Swapping side chains on a nanobody against a UPF0102 protein

Our target is the UPF0102 protein SAMN02745146_0590, from Cytophagales: MASAAHLLGQAGEAAAAAHLIAQGYTIVRRNYRYRRAEVDLIAQHGSKLLVFVEVKARSSAQFGHPEEFVTERKRQLFGLAAEQYQEEVDWQGDIRFDILALLQVADGFRINHFEDAFY

Our starting binder is this nanobody: EVQLVESGGGLVQAGGSLRLSCAASGFTSGTVFDGWYRQAPGKQRVVVASIDFDGFTDYANSVKGRFTISRDNAKNTVYLQMNSLKPEDTAVYYCARATYDEDYSPWSWGQGTQVTVSS

A model of the two together, with the target as the first chain:
Amino acid sequence: MASAAHLLGQAGEAAAAAHLIAQGYTIVRRNYRYRRAEVDLIAQHGSKLLVFVEVKARSSAQFGHPEEFVTERKRQLFGLAAEQYQEEVDWQGDIRFDILALLQVADGFRINHFEDAFY
Amino acid sequence: EVQLVESGGGLVQAGGSLRLSCAASGFTSGTVFDGWYRQAPGKQRVVVASIDFDGFTDYANSVKGRFTISRDNAKNTVYLQMNSLKPEDTAVYYCARATYDEDYSPWSWGQGTQVTVSS
């Protein structure tokens, strides 16, 4: 039987990107890395909002509060990457940190989008 | 409902090449991801290569530089070009497609095509 982790990985990021596009965002960067920080998706809504997105894929139906999905270390690394990206593109607008939680079900993924999920 | 039909498998000597095709039919609106997976005897099905709706590709480390995924939108067909084949590439190869509609991303699988690489 195929592992849920194998099936969730590559397909999950594609589904998350499609979700953001359907919600009116433009994907401006994928798999952004700065030192040890990694950001799965960076999206832009209009000219004023830049969103840094963590994609969390799960094979279990257990979802807690969005903050419970992200460790303090992950938050710190996300913040470092966000600062670096803002400098790279000379960003003058607002930023937001989101989580896209994907639950594998029998024949696909269910998507929960947690806007402004951590700081 | 997307139907996927793989073709192009067969027996080939080590060092040889094959091109697999995955022809899609039925409802294909909202396609976000196409992938090639393989399952060797007694092993789990694992990802080999993927391409998303933006053309972003990804490959398993074991096939990088030897395999190439591509897409022909006019024919609604996804290809896997396999060069420098090794006995370890022997497996049943499956294509998969994910679509997106609202908070759901369903998956469809082909029936598989056998690739056998002899030494």
């Amino acid at each position: 039987m195929a592992s849920a982790a194998h099936l969730l990985g590559q397909a999950g990021e594609a589904a998350a990107a499609a979700h953001l596009i359907a919600q009116g965002y433009t994907i401006v960067r994928r798999n952004y890395r700065y030192r040890r920080a990694e950001v799965d998706l960076i999206a832009q809504h209009g000219s004023k909002l830049l969103v840094f997105v963590e994609v969390k894929a799960r094979s279990s139906a257990q979802f807690g509060h969005p903050e419970e999905f992200v460790t303090e270390r992950k938050r710190q690394l996300f913040g470092l990457a966000a600062e670096q990206y803002q400098e790279e593109v000379d960003w003058q607008g607002d930023i937001r940190f989101d989580i896209l939680a994907l639950l594998q079900v029998a024949d696909g993924f269910r998507i929960n989008h947690f806007e402004d999920a951590f700081y | 409902e997307v139907q996927l039909v793989e073709s192009g498998g067969g027996l080939v000597q080590a060092g040889g090449s094959l091109r697999l095709s995955c022809a899609a039919s039925g409802f294909t609106s909202g396609t976000v991801f196409d992938g090639w997976y393989r399952q060797a005897p007694g092993k789990q099905r694992v990802v080999v290569a993927s391409i998303d709706f933006d053309g972003f590709t990804d490959y398993a480390n074991s096939v990088k530089g030897r395999f190439t995924i591509s897409r022909d939108n006019a024919k609604n067909t996804v290809y896997l070009q396999m060069n420098s084949l090794k006995p370890e590439d022997t497996a049943v190869y499956y294509c998969a497609r994910a679509t997106y509609d609202e908070d759901y991303s369903p998956w469809s699988w082909g029936q598989g095509t056998q690739v056998t690489v002899s030494s």

At the site, the binder's Val32, Phe33, Phe53 and Tyr100 lie along a target helix rich in alanine. Its CDR3 loop makes backbone hydrogen bonds with a neighbouring target strand, and its Trp107 touches both helix and strand. In CDR2, Asp52 and Asp54 form salt bridges with target Arg30. Numbering runs sequentially along each chain, with no antibody scheme.

None of these binders has been made or assayed, so every structure and outcome is a prediction.

We begin with D54L+W107Y. Asp54 pairs with target Arg30, while Trp107 rests on target Ala11 and Phe109. The variant is predicted to bind far worse, and it has no reliable pose. Losing either the charge or the large ring could be responsible. The starting design remains the running best.

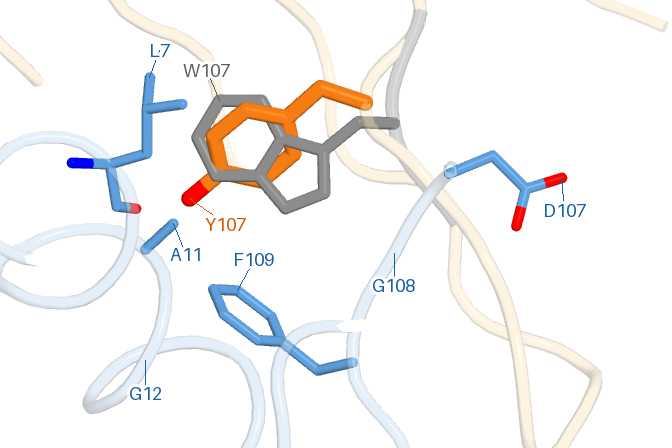
W107Y laid onto the earlier pose near target Ala11 and Phe109, with the old side chain gray, the new one orange and target residues blue. Only one of the repeated predictions is pictured each time, with dashes for its possible hydrogen bonds; the description keeps to bonds found in a majority of the models.

Next comes D103N+S105V. Asp103 and Ser105 make backbone hydrogen bonds to target Ile111 and Phe109, respectively. This variant ranks higher and becomes the running best, so both swaps carry forward. The backbone bonds survive, and the new valine nestles against target Ala15, Phe109 and Ile111. Valine suits both strand geometry and nonpolar surroundings, a plausible source of the gain, although Asn103 may contribute too.

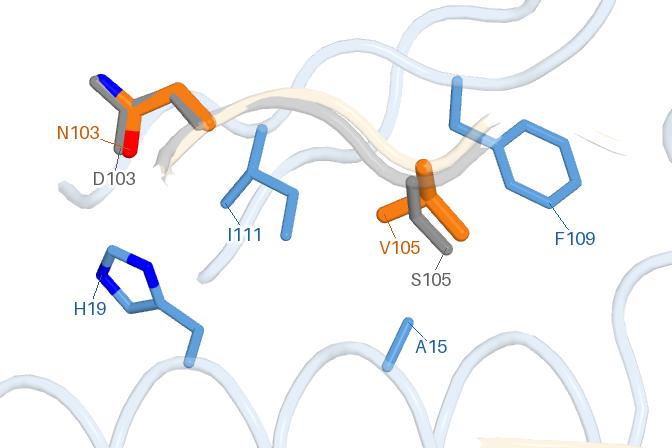
D103N+S105V beside target Ala15, His19, Phe109 and Ile111.

Now take F56R+Y100F. Phe56 has a backbone hydrogen bond with target Gln10. Tyr100 touches target Ala18, Ala22 and Ile111 and hydrogen-bonds to target His19. The pair is predicted to bind worse. Phe100, lacking the hydroxyl, loses that bond and moves toward target Ala14 and Ala15, while Arg56 puts positive charge beside target Arg30. Either could be costly.

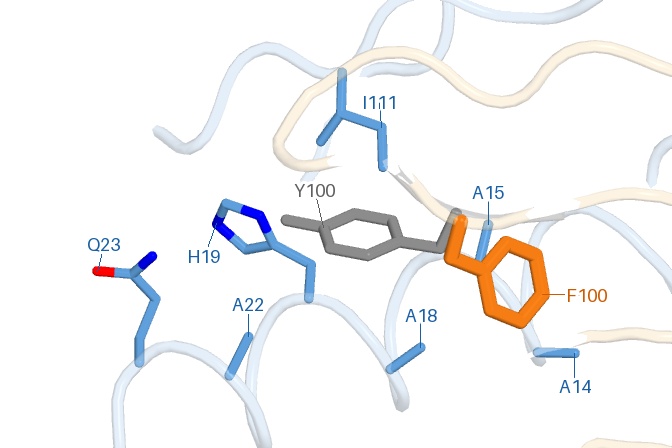
Y100F among target Ala14, Ala15, Ala18, His19 and Ala22.

F56I+W107F changes Phe56, by target Gln10, together with Trp107, which in the running best contacts target Leu7, Ala11, Gly108 and Phe109. It ranks far lower and cannot be placed on the target with confidence. Phenylalanine may be too small to span helix and strand, but we cannot separate that from the isoleucine's effect.

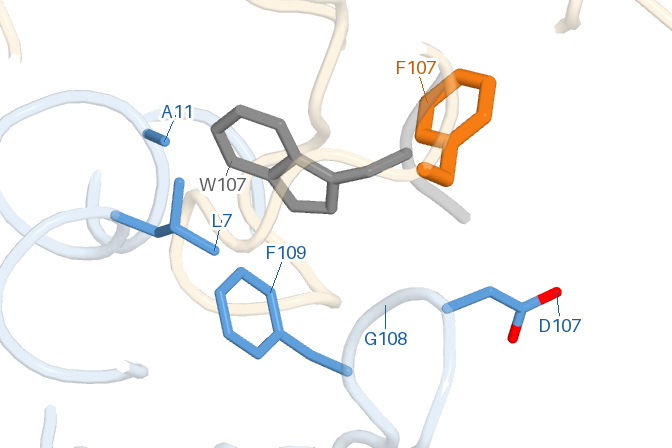
W107F laid onto the earlier pose, near target Leu7, Ala11 and Phe109.

In E102H+N103Y, we replace a glutamate that grazes target His19 and an asparagine whose backbone pairs with target Ile111. The ranking is about the same, and the running best stands. His102 finds no lasting contact. Tyr103 keeps the backbone bond, leans on target His19 and hydrogen-bonds to target Gln23. The added contacts do not explain the flat result.

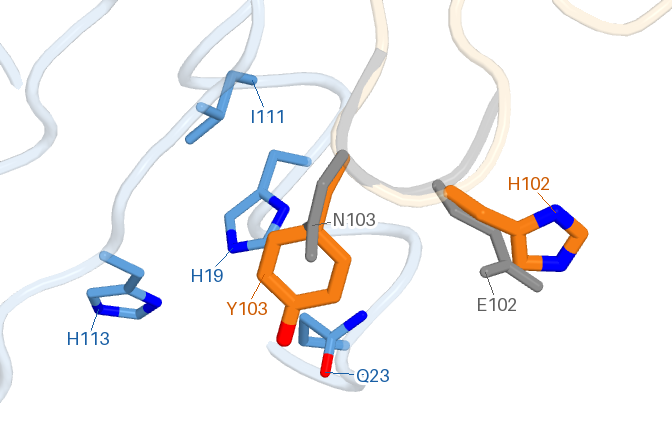
E102H+N103Y with target His19, Gln23 and Ile111.

Consider D52Q+F53W. Asp52 touches target Ala14 and pairs with target Arg30, and Phe53 covers target Ala14, Ala17, Ala18 and Ile21. Predicted binding is worse. Gln52 trades the salt bridge for a hydrogen bond, and Trp53, although larger, loses target Ala18. Weaker charge attraction or a poorer fit on the helix could account for it.

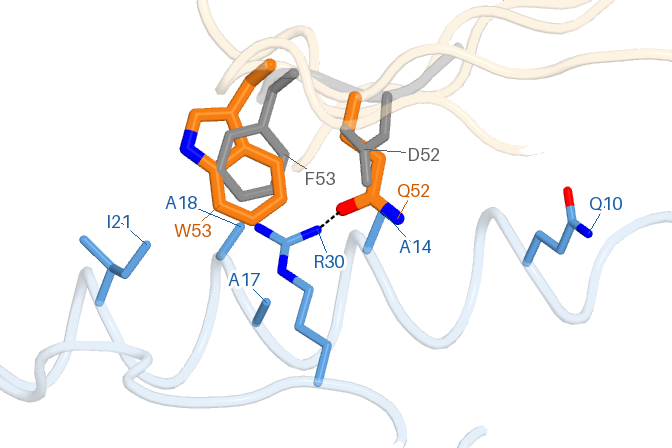
D52Q+F53W with target Ala14, Ala17, Ala18, Ile21 and Arg30.

D58N+W107F alters Asp58, which only brushes target Gln10, and Trp107, between the target's helix and strand. This one ranks far lower, with no dependable pose. Since Asp58 contributes so little contact, suspicion falls mainly on the loss of tryptophan.

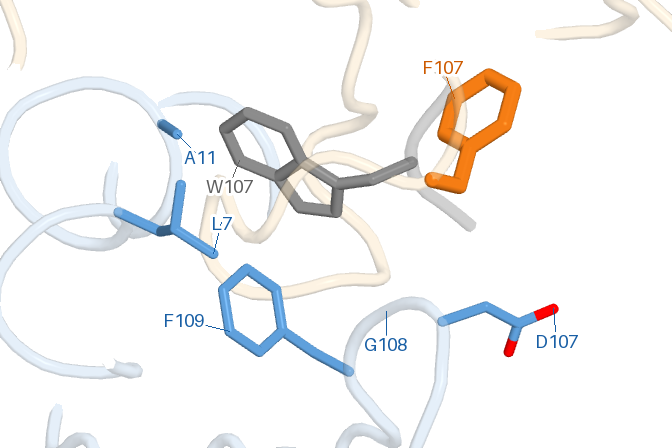
W107F superposed on the earlier pose, beside target Leu7, Ala11, Gly108 and Phe109.

F53Y+W107Y puts tyrosine in place of Phe53, on the target helix around Ala17, and Trp107, against target Ala11 and Phe109. The variant is predicted to bind far worse, and its placement is uncertain. A hydroxyl might sit badly on either nonpolar patch, though the recurring feature of these collapses is the replacement of Trp107.

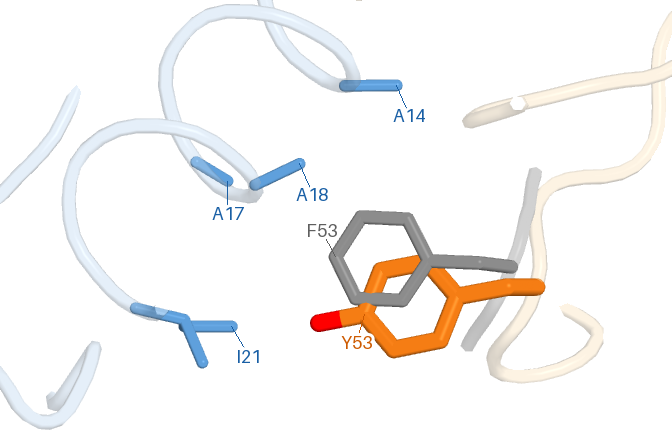
F53Y laid onto the earlier pose, over target Ala14, Ala17, Ala18 and Ile21.

With V32W+Y100S, one side chain grows and another shrinks. Val32 sits on target Ala14, Ala15 and Ala18, and Tyr100 lies around target His19. The result ranks far lower and gives no trustworthy pose. Tryptophan may crowd the helix, and serine probably leaves the tyrosine's patch uncovered.

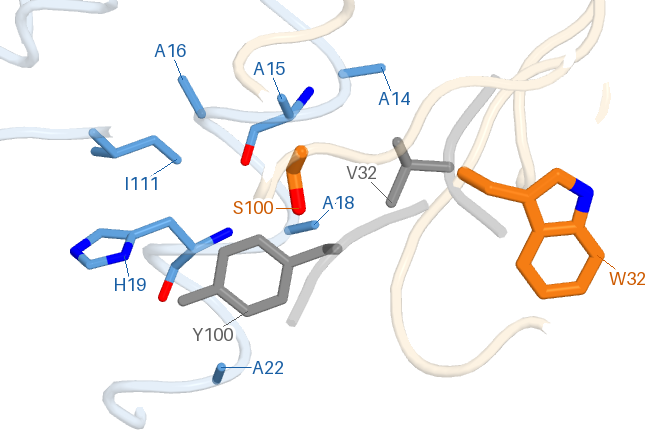
V32W+Y100S laid onto the earlier pose, along target Ala14, Ala15, Ala18, His19 and Ala22.

D52N+D54S makes neutral residues of both aspartates that pair with target Arg30. It is predicted to bind far worse. Asn52 and Ser54 scarcely reach the arginine, and the binder's Ser50 and Phe56 lose their hydrogen bonds to target Gln10. CDR2 seems to need some firm hold here, which these small polar groups do not supply.

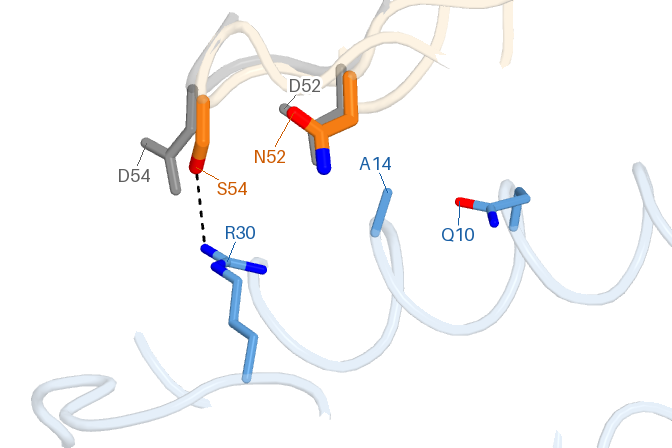
D52N+D54S near target Gln10, Ala14 and Arg30.

Then we have D52Y+E102S. Asp52 contacts target Ala14 and Arg30, while Glu102 skims target His19. The variant ranks lower. Ser102 stays peripheral, but Tyr52 settles on target Ala17, Ile21 and Arg30, and the pose shifts, with the binder's Phe33 leaving target Gln10 and Ala11. Accommodating the ring may disturb packing elsewhere.

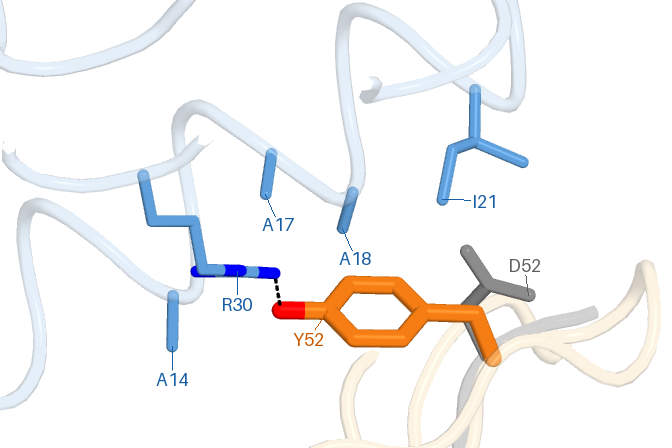
D52Y with the old binder laid onto the new pose, near target Ala17, Ile21 and Arg30.

D52W+Y104Q replaces that same aspartate along with Tyr104, which hydrogen-bonds to target Asp107 and lies against target Arg110. Predicted binding is essentially unchanged, and neither swap is kept. Trp52 spreads over target Gln10, Glu13, Ala14, Arg30 and Leu41, with a hydrogen bond to the glutamine, while Gln104 makes little contact. Broad packing may offset the lost salt bridge and tyrosine contacts.

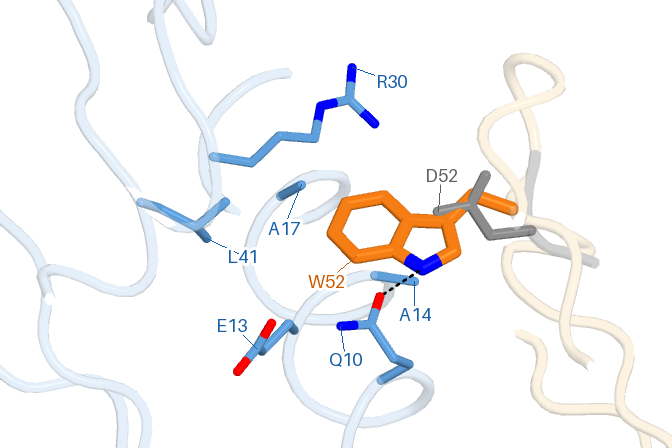
D52W among target Gln10, Glu13, Ala14, Arg30 and Leu41.

In T57I+W107Y, the outgoing threonine hardly meets target Gln10, whereas the tryptophan packs between helix and strand and makes a backbone bond to target Asp107. The variant ranks far lower, without a credible pose. Replacing Trp107 has now gone badly with several different partners, which strongly suggests that its large indole ring matters.

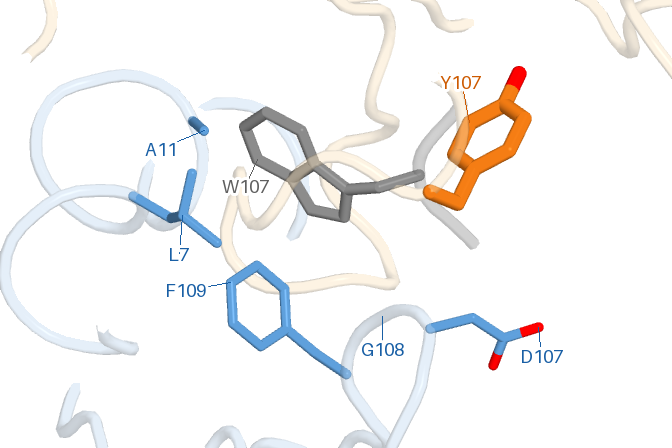
W107Y superposed on the earlier pose, with target Leu7, Ala11, Asp107 and Phe109.

V32M+Y104F lengthens Val32, on the target's helix alanines, and removes the hydroxyl from Tyr104, a hydrogen-bond partner of target Asp107. It ranks about level, so the running best stays. Met32 covers the same alanines, and Phe104 lies along target Asp107 through Arg110. Extra packing may stand in for the hydrogen bond.

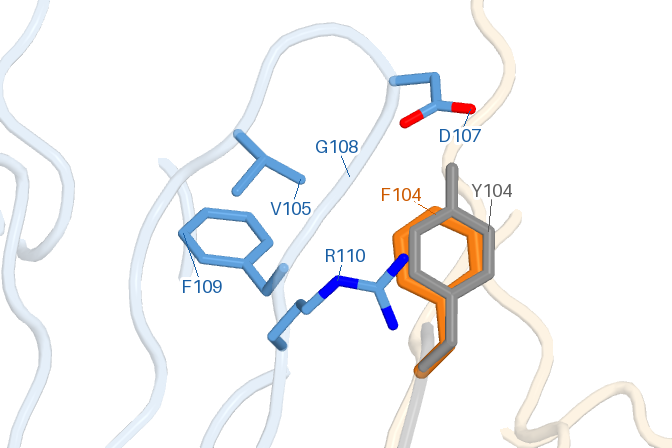
Y104F beside target Asp107, Gly108, Phe109 and Arg110.

Now look at D54L+P106K. Asp54 pairs with target Arg30, and Pro106 sits at the fringe of target Asp107 and Gly108. This variant is predicted to bind better, and both swaps enter the running best. Neither new side chain makes much contact, so local packing does not explain the gain. Elsewhere, the framework's Tyr37 takes over from Ser50 and Phe56 in hydrogen-bonding to target Gln10, and its Arg45 reaches target Met1. The Asp54 salt bridge appears dispensable with Asp52 present, which also points to W107Y as the trouble in our first variant.

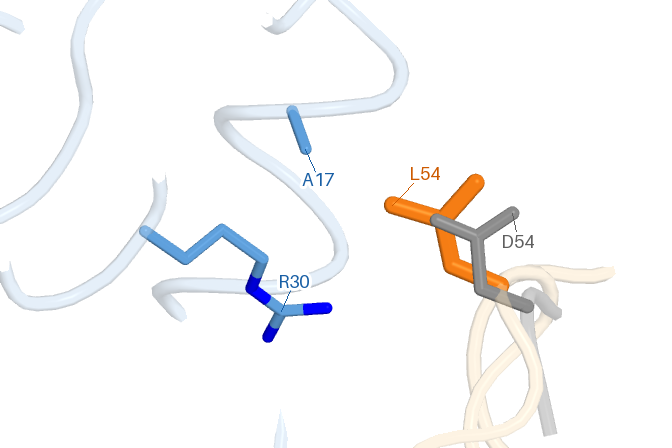
D54L near target Ala17 and Arg30.

L54T+F56V changes Leu54, in glancing contact with target Ala17 and Arg30, and Phe56, which now rests on that arginine. It ranks higher and becomes the running best. Thr54 hydrogen-bonds to target Arg30, while Val56 hardly reaches it. A small hydroxyl-bearing residue plausibly suits this charged spot better than leucine, though the two swaps are not separated.

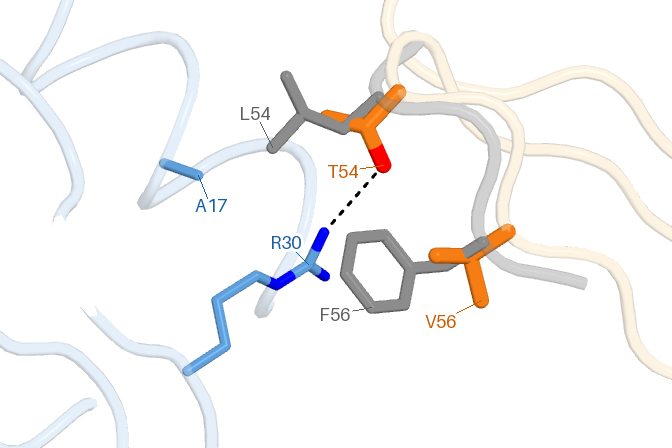
L54T+F56V near target Ala17 and Arg30.

V32L+Y104A replaces Val32, now on target Ala15 and Ala18, and Tyr104, which contacts the target's Val105, Asp107 and Arg110. Predicted binding is far worse, and the swaps are dropped. Leu32 keeps only target Ala15, and Ala104 only target Arg110. Thinner packing at both places may be the cause, but variants with Met32 or a loosely engaged Gln104 held level, so the size of the fall is not fully explained.

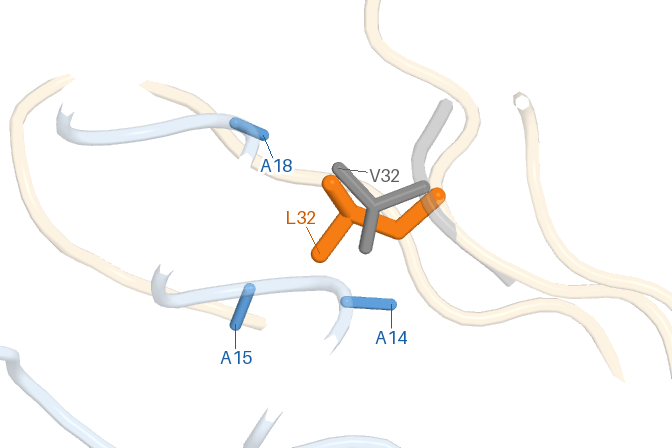
V32L beside target Ala14, Ala15 and Ala18.

The overall best carries D54T+F56V+D103N+S105V+P106K. It ranks far higher than the start, and its interface is confidently predicted.

Here is its sequence: EVQLVESGGGLVQAGGSLRLSCAASGFTSGTVFDGWYRQAPGKQRVVVASIDFTGVTDYANSVKGRFTISRDNAKNTVYLQMNSLKPEDTAVYYCARATYDENYVKWSWGQGTQVTVSS

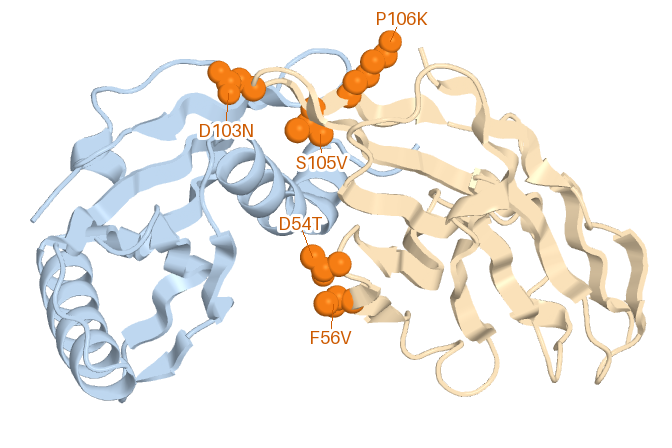
The whole final complex, with the target pale blue, the binder pale orange and side chains that differ from the start as orange spheres.

So what does this target want from a binder? Along its strand, the predictions favor a CDR3 paired backbone to backbone, with Asn103 opposite target Ile111 and a nonpolar Val105 against target Phe109. Most consistently, they favor tryptophan at binder position 107. On the helix, they favor binder Phe53, Tyr100 with its bond to target His19, and valine at 32, where methionine also seems tolerated. Tyrosine or phenylalanine serves at binder position 104. Around target Arg30, the favored binder combination is a negative Asp52, a hydrogen-bonding Thr54 and a small Val56.

Because the swaps came in pairs, the warnings are inferences. The predictions argue against a smaller ring at binder position 107, small neutral residues at both 52 and 54, and positive charge beside target Arg30. They also disfavor enlarging the binder's Val32 while stripping the ring from its Tyr100 or Tyr104.